# Mutations at the interface between an antibody Fv and a Pluralibacter copper-binding protein

The target is a copper-binding protein from Pluralibacter, or possibly one domain of it: MTSAHAETSASAQPQPAAAVYRIHGVVKATAPGAVTLAHEAVPELQWPAMTMPFTLASGLTPPPLKVDQAVEADVSLVDGRYVITAIRPRG

The starting binder is an antibody Fv: VH: EVQLVESGAEVKKPGSSVKVSCKASGYIPINSNFHWVRQAPGQGLEWMGGIINSLGIPYYAQKFQGRVTITADESTSTAYMELSSLRSEDTAVYYCARYVLLSKTYKVVWGQGTTVTVSS VL: QSALTQPASVSGSLGQSVTISCTGTSSNIGGYGYVSWYQQHPGKAPNLMIYETNRASGVSNRFSGSKSGNTASLTISGLQAEDEADYYCSSSDSSEGKVFGGGTKLTVL

Predicted complex (target, then binder):
Amino acid sequence: MTSAHAETSASAQPQPAAAVYRIHGVVKATAPGAVTLAHEAVPELQWPAMTMPFTLASGLTPPPLKVDQAVEADVSLVDGRYVITAIRPRG
Amino acid sequence: EVQLVESGAEVKKPGSSVKVSCKASGYIPINSNFHWVRQAPGQGLEWMGGIINSLGIPYYAQKFQGRVTITADESTSTAYMELSSLRSEDTAVYYCARYVLLSKTYKVVWGQGTTVTVSS
Amino acid sequence: QSALTQPASVSGSLGQSVTISCTGTSSNIGGYGYVSWYQQHPGKAPNLMIYETNRASGVSNRFSGSKSGNTASLTISGLQAEDEADYYCSSSDSSEGKVFGGGTKLTVL
């Protein structure tokens, strides 16, 4: 039933990580289930300041998002995507 | 244990291009980014750029915009850095690196370095 | 010129402490926050020692980092011969992505 996981070493096996990254940025575009942010650097991820799309988590009810609005977002890595799990106006 | 293995040393003429590969072996979290850092002989470290591996989104130091292309092949756990219009000042050791989150701490894993010599 | 300023060299005797400074601007150290310190022995790749104020995996508690304003500092206590190396600071930068200091050669006397 379960797929073969990595070997017996605990240090070699992946751990489910619910790490949450707080990202500050400005909304540059919106689409169903997605938002593009021009965000400040995210040192924990070694990301520079850049503009990129994020997926909004299913079930999230964000406040209305407007282009050029400053926001703070909580982001997690889910299945290879960076997913916004919370988003709020900043400032 | 994670290792990064880079492609072998290169000797290039001015005006040509070089493409360095960096293959990860062992388990690496898919959220880790590849970064490229070079070091000219007797000089300090210089950041060139990186790539968000899982998304294929590169980012570049301003100094290298237009001359460097960073790509990744997620299926082979390999990143590539291509530098064009080579000059003698590009003679350096080119390192790939990955930021790795361990349990409660952090590690940067480095490749062994690829020496690129640019001479006429 | 490096975006972050470090002294070219520092020295200390076995068993003593040294501090290596790294000065930037509000666009990096002063406003951005995340500073790292790397040790590099001749012919080797750099090795992460400090990430902000936390030691990297496997790094001796003789190494510590601190930051105030635009200046970060690496302090190495109980100097040992193997600490002799080049040390680099780095920081995220709001416009340049990531920047390095010019490096400091530590000599253990």

In the starting complex, the site centres on target residues A41 to M52. The light chain meets target A41 and the helical residues P43 and E44. The heavy chain forms hydrogen bonds to the backbone of target L45 and Q46 and covers a largely nonpolar surface made of target W47, P48, M50, M52 and Y82. Both chains reach target Q46.

All structures and binding effects described here are computed, and none is measured. Residues are numbered sequentially along each chain, without an antibody numbering scheme. Each variant is made from the best design so far, called the working design, and compared with it.

1. If the binder is given heavy-chain I52->V and light-chain Y51->I, it is predicted to bind far worse. Heavy-chain I52, in CDR-H2, lies against target W47, M50 and M52, while light-chain Y51, in the framework, hydrogen-bonds to the backbone of target P43. Valine is a carbon shorter than isoleucine, and isoleucine lacks tyrosine's hydroxyl, so either contact could suffer. The variant has no reliable pose to show which, and it is dropped.

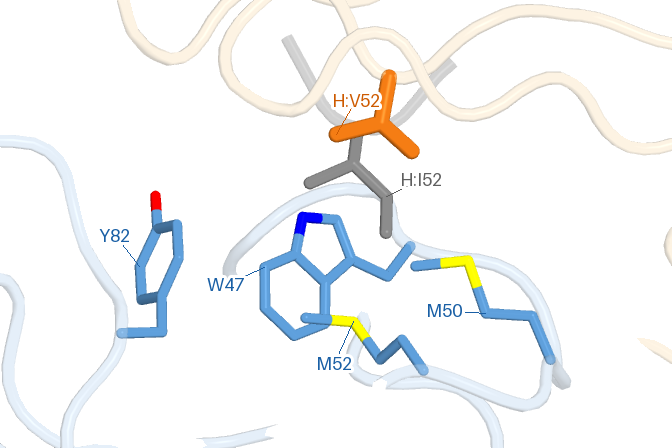
Heavy-chain I52->V is shown with target W47, M50, M52 and Y82, with the old side chain gray, the new one orange and target residues blue. Dashes in these pictures mark polar contacts in a single prediction; the text counts only contacts that most of the models share.

2. In silico, heavy-chain I52->V and Y99->E with light-chain S92->V should lower affinity greatly. Besides shortening the isoleucine, this set replaces the CDR-H3 ring resting on target Q46 with a carboxylate, which may be costly to bury. Light-chain S92 only grazes target A41 and P43 beforehand. The new contacts are uncertain, and the working design stands.

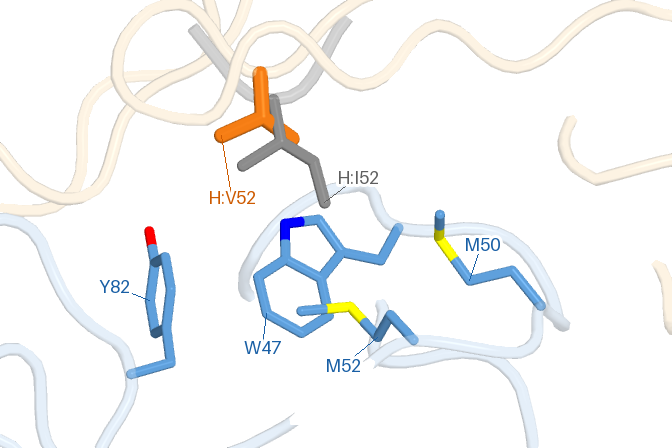
Heavy-chain I52->V is overlaid on the earlier design's pose beside target W47, M50, M52 and Y82.

3. Taken as a whole, the variant with heavy-chain Y59->F and light-chain Y32->L and K98->V is expected to bind less tightly than the working design. It removes the heavy-chain hydroxyl that bonds to the backbone of target Q46, the light-chain ring over target A41 and P43, and the light-chain amine that also bonds to target Q46. Without a dependable pose, these losses cannot be weighed separately. None of the mutations is kept.

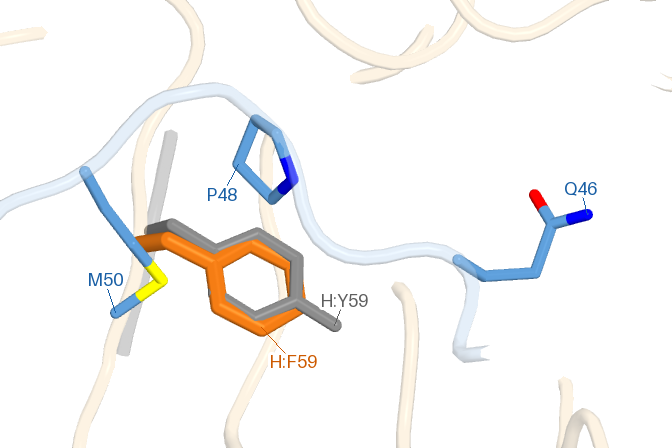
Heavy-chain Y59->F is shown with target Q46, P48 and M50.

4. Given heavy-chain N31->W, S54->H and L55->I, the binder is predicted to hold the target far more weakly. Heavy-chain N31 and S54 skim the region around target Y82, and heavy-chain L55 leans on that ring. Larger side chains and a shifted branch point might crowd this edge of the site, but the variant cannot be placed with confidence. It is set aside.

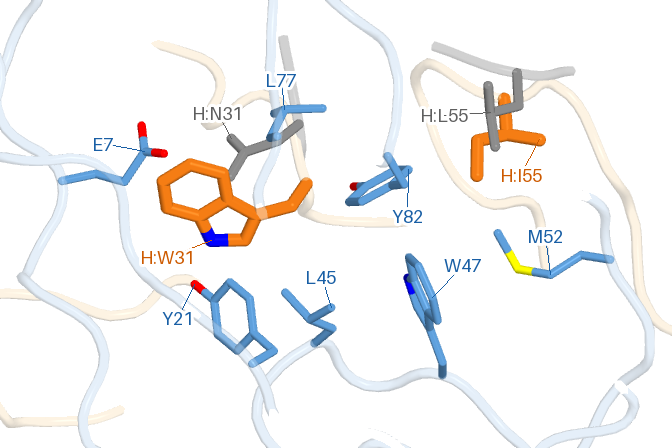
Heavy-chain N31->W and L55->I appear among target residues including Y21, L77 and Y82.

5. In silico, light-chain S92->W should raise affinity greatly. Where the CDR-L3 serine scarcely reaches target A41 and P43, the indole spreads across target P43, Q46, W47 and P48. Heavy-chain W47, in the framework, also gains contact with target P48. Proline rings stack well on aromatic faces, and the tryptophan probably fills space that serine leaves empty. This variant becomes the working design.

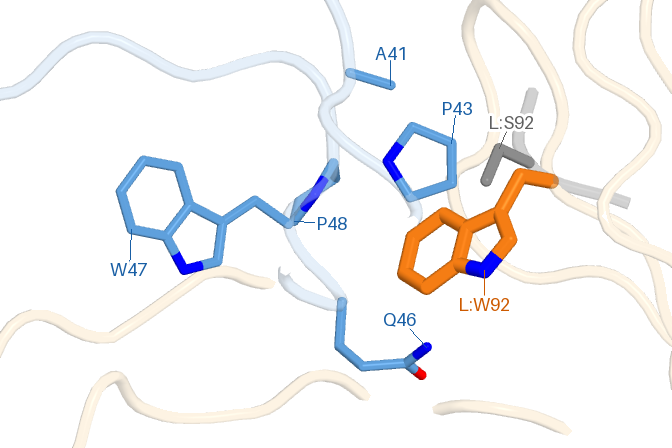
Light-chain S92->W is shown with target A41, P43, Q46, W47 and P48.

6. Taken alone, the heavy-chain Y59->V variant is expected to bind far less tightly than the working design. This CDR-H2 tyrosine lays its ring against target P48 and M50 and hydrogen-bonds to the backbone of target Q46. Valine is probably too short for either role, although no trustworthy pose emerges. Tyrosine stays.

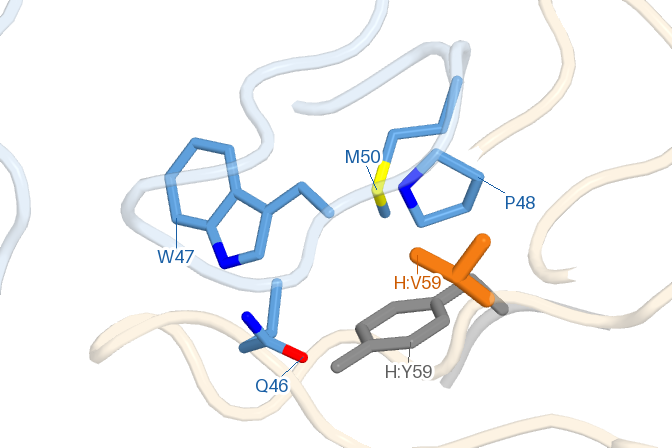
Heavy-chain Y59->V is overlaid on the earlier design's pose beside target Q46, W47, P48 and M50.

7. If the binder receives heavy-chain I30->W and Y106->Q with light-chain K98->S, its predicted binding is far worse. The tryptophan keeps isoleucine's contact with target L77 and extends to target D79 and G80, while heavy-chain position 106 only brushes target Q46 before and after. The serine loses lysine's hydrogen bond to target Q46. The pose shifts, and heavy-chain I57 meets target M50. The added contacts may fail to repay the lost bond, though no mutation is isolated. The variant is dropped.

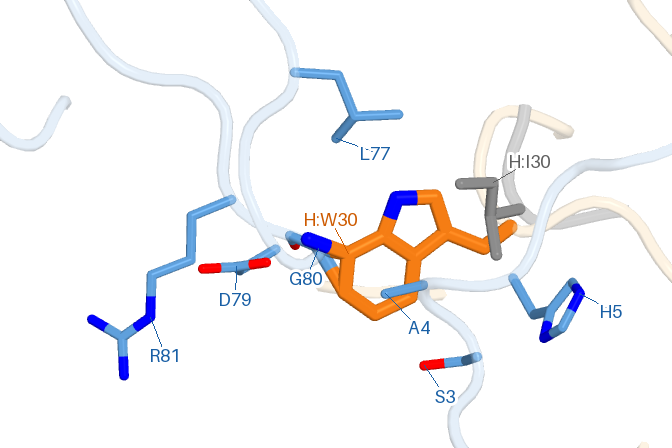
Heavy-chain I30->W appears among target residues including L77, D79, G80 and R81.

8. In silico, heavy-chain N33->L should lower affinity sharply. The CDR-H1 asparagine hydrogen-bonds to the backbone of target L45. Leucine is similar in size but nonpolar, so it would plausibly leave that backbone covered and without a partner. The variant's own pose is unresolved, and asparagine is retained.

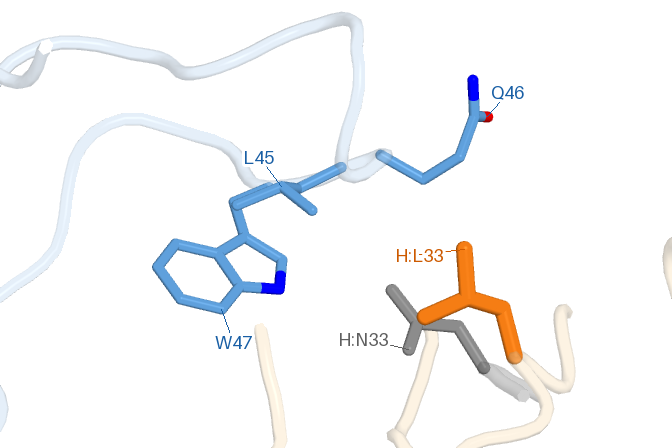
Heavy-chain N33->L is overlaid on the earlier design's pose beside target L45, Q46 and W47.

9. Taken together, light-chain Y32->N and G58->Q are expected to give tighter binding than the working design. The CDR-L1 tyrosine covers target A41 and P43 and bonds to the backbone of the former, whereas asparagine hardly reaches either. Light-chain position 58, in CDR-L2, has no lasting target contact in either form, and heavy-chain I30 gains contact with target G80. These contacts do not explain the improvement. Both mutations enter the working design.

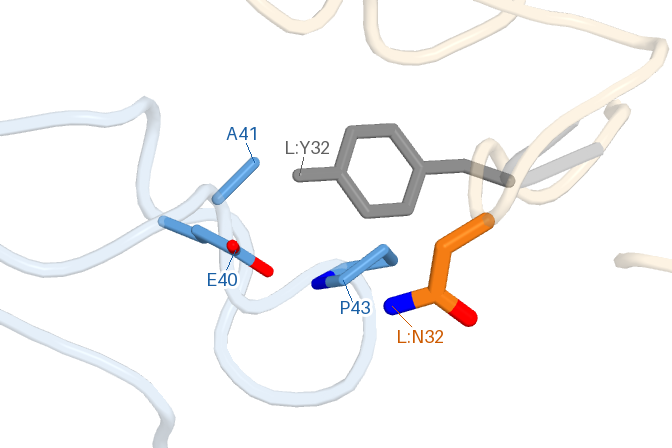
Light-chain Y32->N is shown with target E40, A41 and P43.

10. If the binder is given light-chain G31->R, it is predicted to bind about as well as before. The CDR-L1 glycine makes no persistent target contact, and arginine forms a salt bridge with target E40. The cost of desolvating the charges and ordering a long side chain may cancel the attraction. The working design is unchanged.

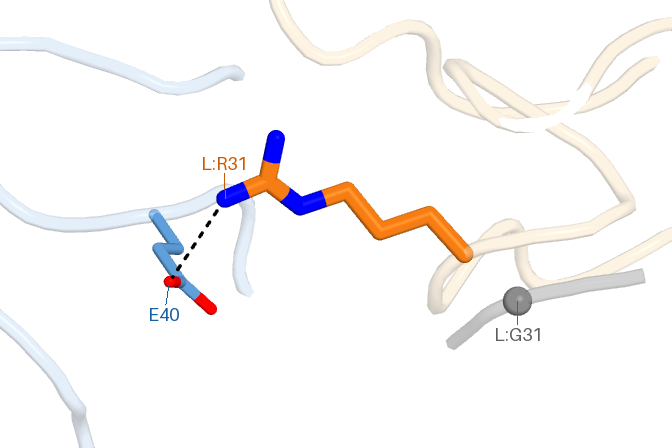
Light-chain G31->R is shown with target E40.

11. In silico, heavy-chain N33->L and Y59->I with light-chain Y34->R should reduce affinity greatly. The heavy-chain mutations remove groups that bond to the backbone of target L45 and Q46, along with the ring on target P48 and M50. Light-chain Y34 lies against target P43 and E44 and bonds to the latter. No reliable pose shows what replaces these contacts, but variant 8 suggests that the leucine alone could explain the loss. The set is discarded.

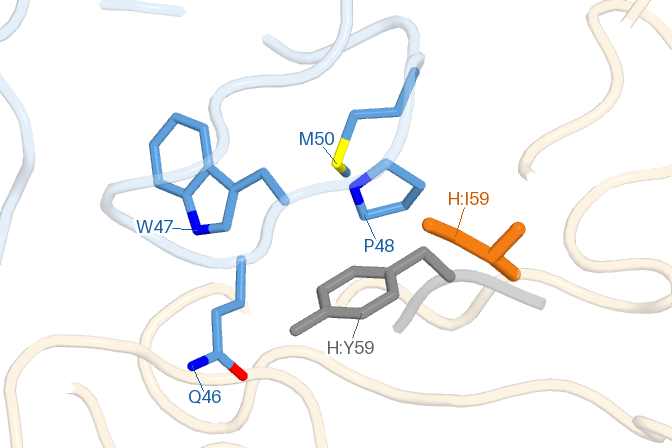
Heavy-chain Y59->I is shown with target Q46, W47, P48 and M50.

12. As a whole, the variant with heavy-chain F34->T and light-chain G31->R and N32->Y is expected to bind more tightly than the working design. The arginine again pairs with target E40. In place of asparagine's glancing contacts, the restored tyrosine bonds to target E40 and to the backbone of target A41, on which it also rests. Heavy-chain position 34 has no steady hold on the target before or after. Elsewhere, heavy-chain N31 settles against target L77, and light-chain Y34 loses its bond to target E44. Since arginine alone changes little, it may cooperate with the tyrosine, or the threonine may act indirectly through CDR-H1. All three mutations are carried forward.

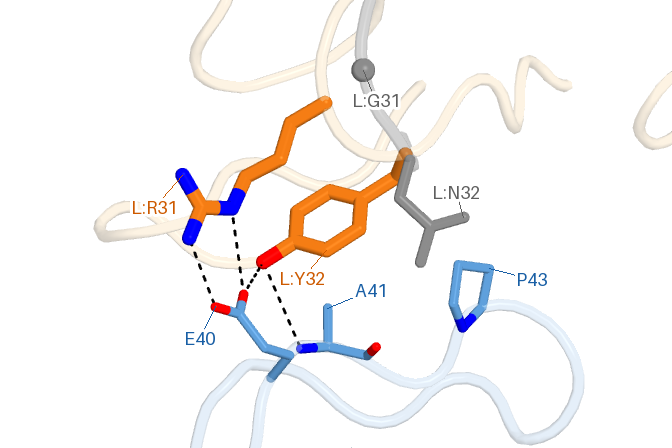
Light-chain N32->Y and G31->R are shown with target E40, A41 and P43.

13. Given heavy-chain Y99->F and S103->P with light-chain K98->I, the binder is predicted to bind far worse. Phenylalanine preserves the ring contact with target Q46, but isoleucine loses lysine's hydrogen bond to it. Heavy-chain position 103 has no stable target contact either way, although proline could reshape CDR-H3. As the pose moves, heavy-chain I52 gains target M50 and heavy-chain S54 loses its hydrogen bond and packing at target G80. Loss of the lysine, shared with variants 3 and 7, is a plausible cause. The working design stands.

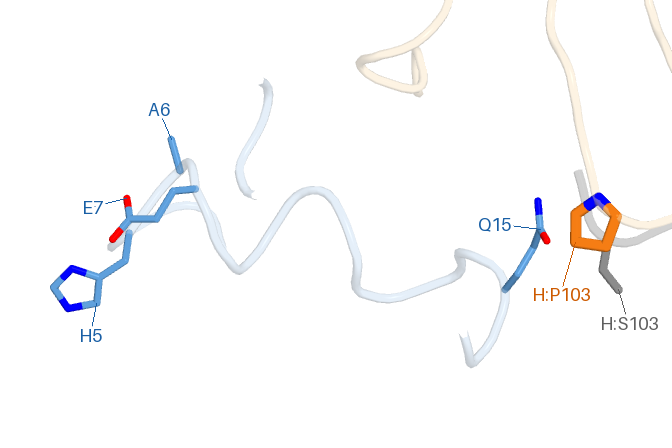
Heavy-chain S103->P is shown with target H5, A6, E7 and Q15.

14. In silico, heavy-chain Y59->F and Y99->R should leave affinity about the same. Phenylalanine keeps the contacts with target P48 and M50 but gives up the backbone bond to target Q46. Arginine still lies along target Q46 and adds a bond to the backbone of target E44. The pose shifts, heavy-chain I30 replaces heavy-chain N31 against target L77, and heavy-chain S54 leaves target G80. Set beside variant 6, this suggests that the ring of heavy-chain Y59 matters more than its hydroxyl, unless arginine is masking a loss. Neither mutation is kept.

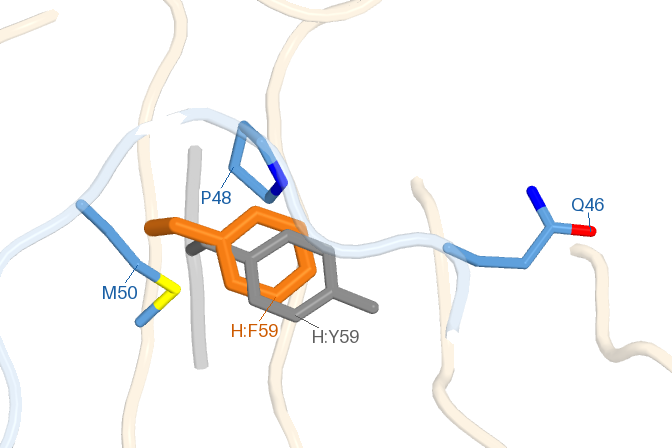
Heavy-chain Y59->F appears beside target Q46, P48 and M50.

15. Taken together, heavy-chain L101->I and light-chain Y34->W are expected to give binding about as tight as that of the working design. The CDR-H3 isoleucine reaches target L45, where leucine has no steady contact, and tryptophan extends tyrosine's contact with target P43 to target E44. The extra contact brings no evident benefit, and the pair is not adopted.

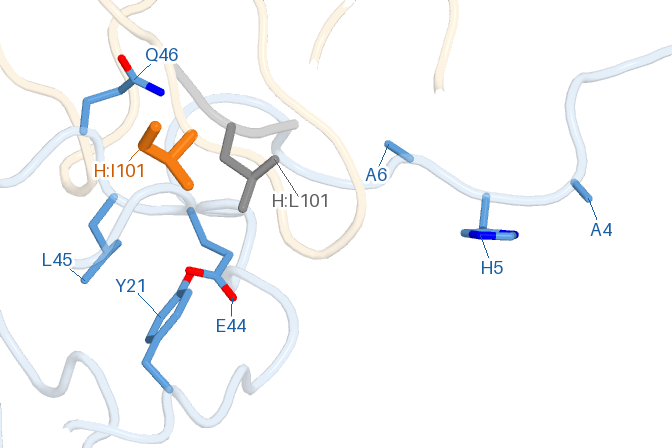
Heavy-chain L101->I appears among target residues including Y21, E44, L45 and Q46.

16. If the binder is given light-chain Y34->F, its predicted binding is essentially unchanged. The ring stays on target P43 and also meets target E44. The tyrosine has already lost its hydrogen bond in the working design, which may be why its hydroxyl is dispensable. The working design keeps tyrosine.

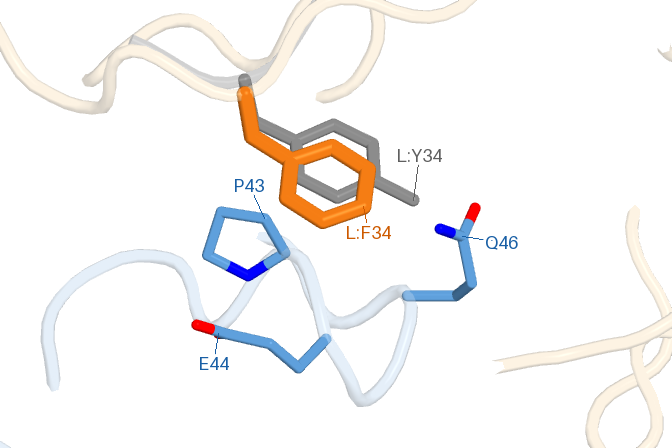
Light-chain Y34->F is shown with target P43, E44 and Q46.

17. In silico, heavy-chain N31->R, I52->V and L101->Y should lower affinity greatly. Arginine keeps asparagine's contact with target L77, and tyrosine, like the leucine before it, finds no lasting partner. Valine holds target W47 but loses target M52. The pose shifts, costing the packing of heavy-chain S54 on target G80 and heavy-chain Y106 on target Q46, as well as the bond from light-chain Y32 to the backbone of target A41. Poorer filling by valine would also fit variants 1 and 2, but remains an inference. The variant is dropped.

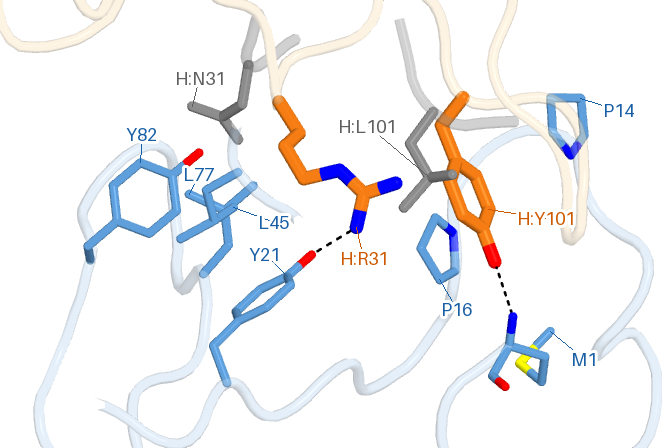
Heavy-chain N31->R and L101->Y appear among target residues including Y21, L45, L77 and Y82.

18. Taken as a pair, heavy-chain I52->Y and light-chain R31->I are expected to give far weaker binding than the working design. Tyrosine may be too bulky for isoleucine's place against target W47 and M52, and the light-chain mutation removes the charge that pairs with target E40. With the pose uncertain, the two effects cannot be separated. Neither mutation is kept.

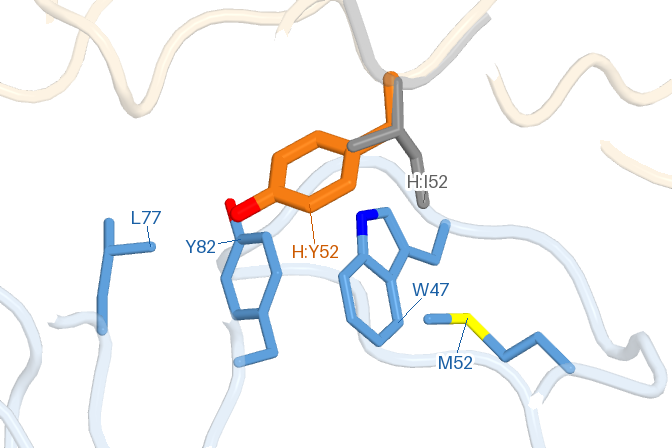
Heavy-chain I52->Y is overlaid on the earlier design's pose beside target W47, M52, L77 and Y82.

The best design overall is variant 12: VH: EVQLVESGAEVKKPGSSVKVSCKASGYIPINSNTHWVRQAPGQGLEWMGGIINSLGIPYYAQKFQGRVTITADESTSTAYMELSSLRSEDTAVYYCARYVLLSKTYKVVWGQGTTVTVSS VL: QSALTQPASVSGSLGQSVTISCTGTSSNIGRYGYVSWYQQHPGKAPNLMIYETNRASQVSNRFSGSKSGNTASLTISGLQAEDEADYYCSSWDSSEGKVFGGGTKLTVL

It differs from the start by heavy-chain F34->T and light-chain G31->R, G58->Q and S92->W. Its interface is modelled with confidence, and its predicted binding is far better than that of the starting Fv.

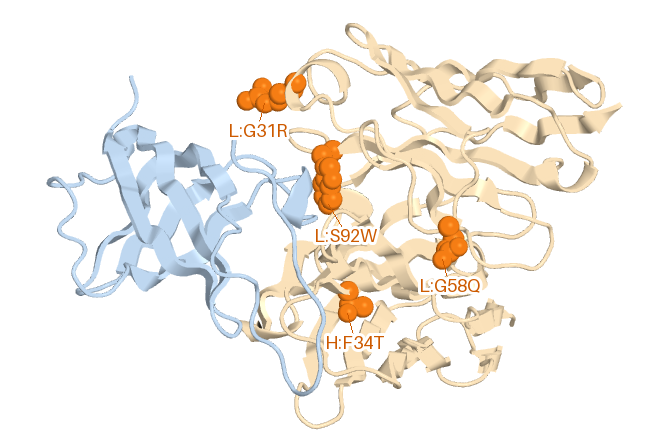
The whole final complex is shown with the target pale blue, the binder pale orange and the side chains that differ from the start as orange spheres.

For this target, the predictions favor aromatic surfaces against its P43 and P48, together with polar partners for its L45 and Q46. Single mutations give the clearest support for tryptophan at light-chain 92, asparagine at heavy-chain 33 and tyrosine at heavy-chain 59, where phenylalanine is tolerated in one combination. Isoleucine at heavy-chain 52, against target W47 and M52, and lysine at light-chain 98, bonded to target Q46, also appear favored, though only on the evidence of combined mutations. Heavy-chain H35, Y99 and Y106 complete the surroundings of target Q46.

Toward the edge of the site, the predictions favor light-chain R31 and Y32 around target E40 and A41, at least alongside heavy-chain T34, and they accept other aromatic rings at light-chain 34. They argue against nonpolar replacements at heavy-chain 33 or light-chain 98, aliphatic side chains at heavy-chain 59, and a change of size at heavy-chain 52. An added salt bridge or broader contact at the edge need not improve predicted binding by itself.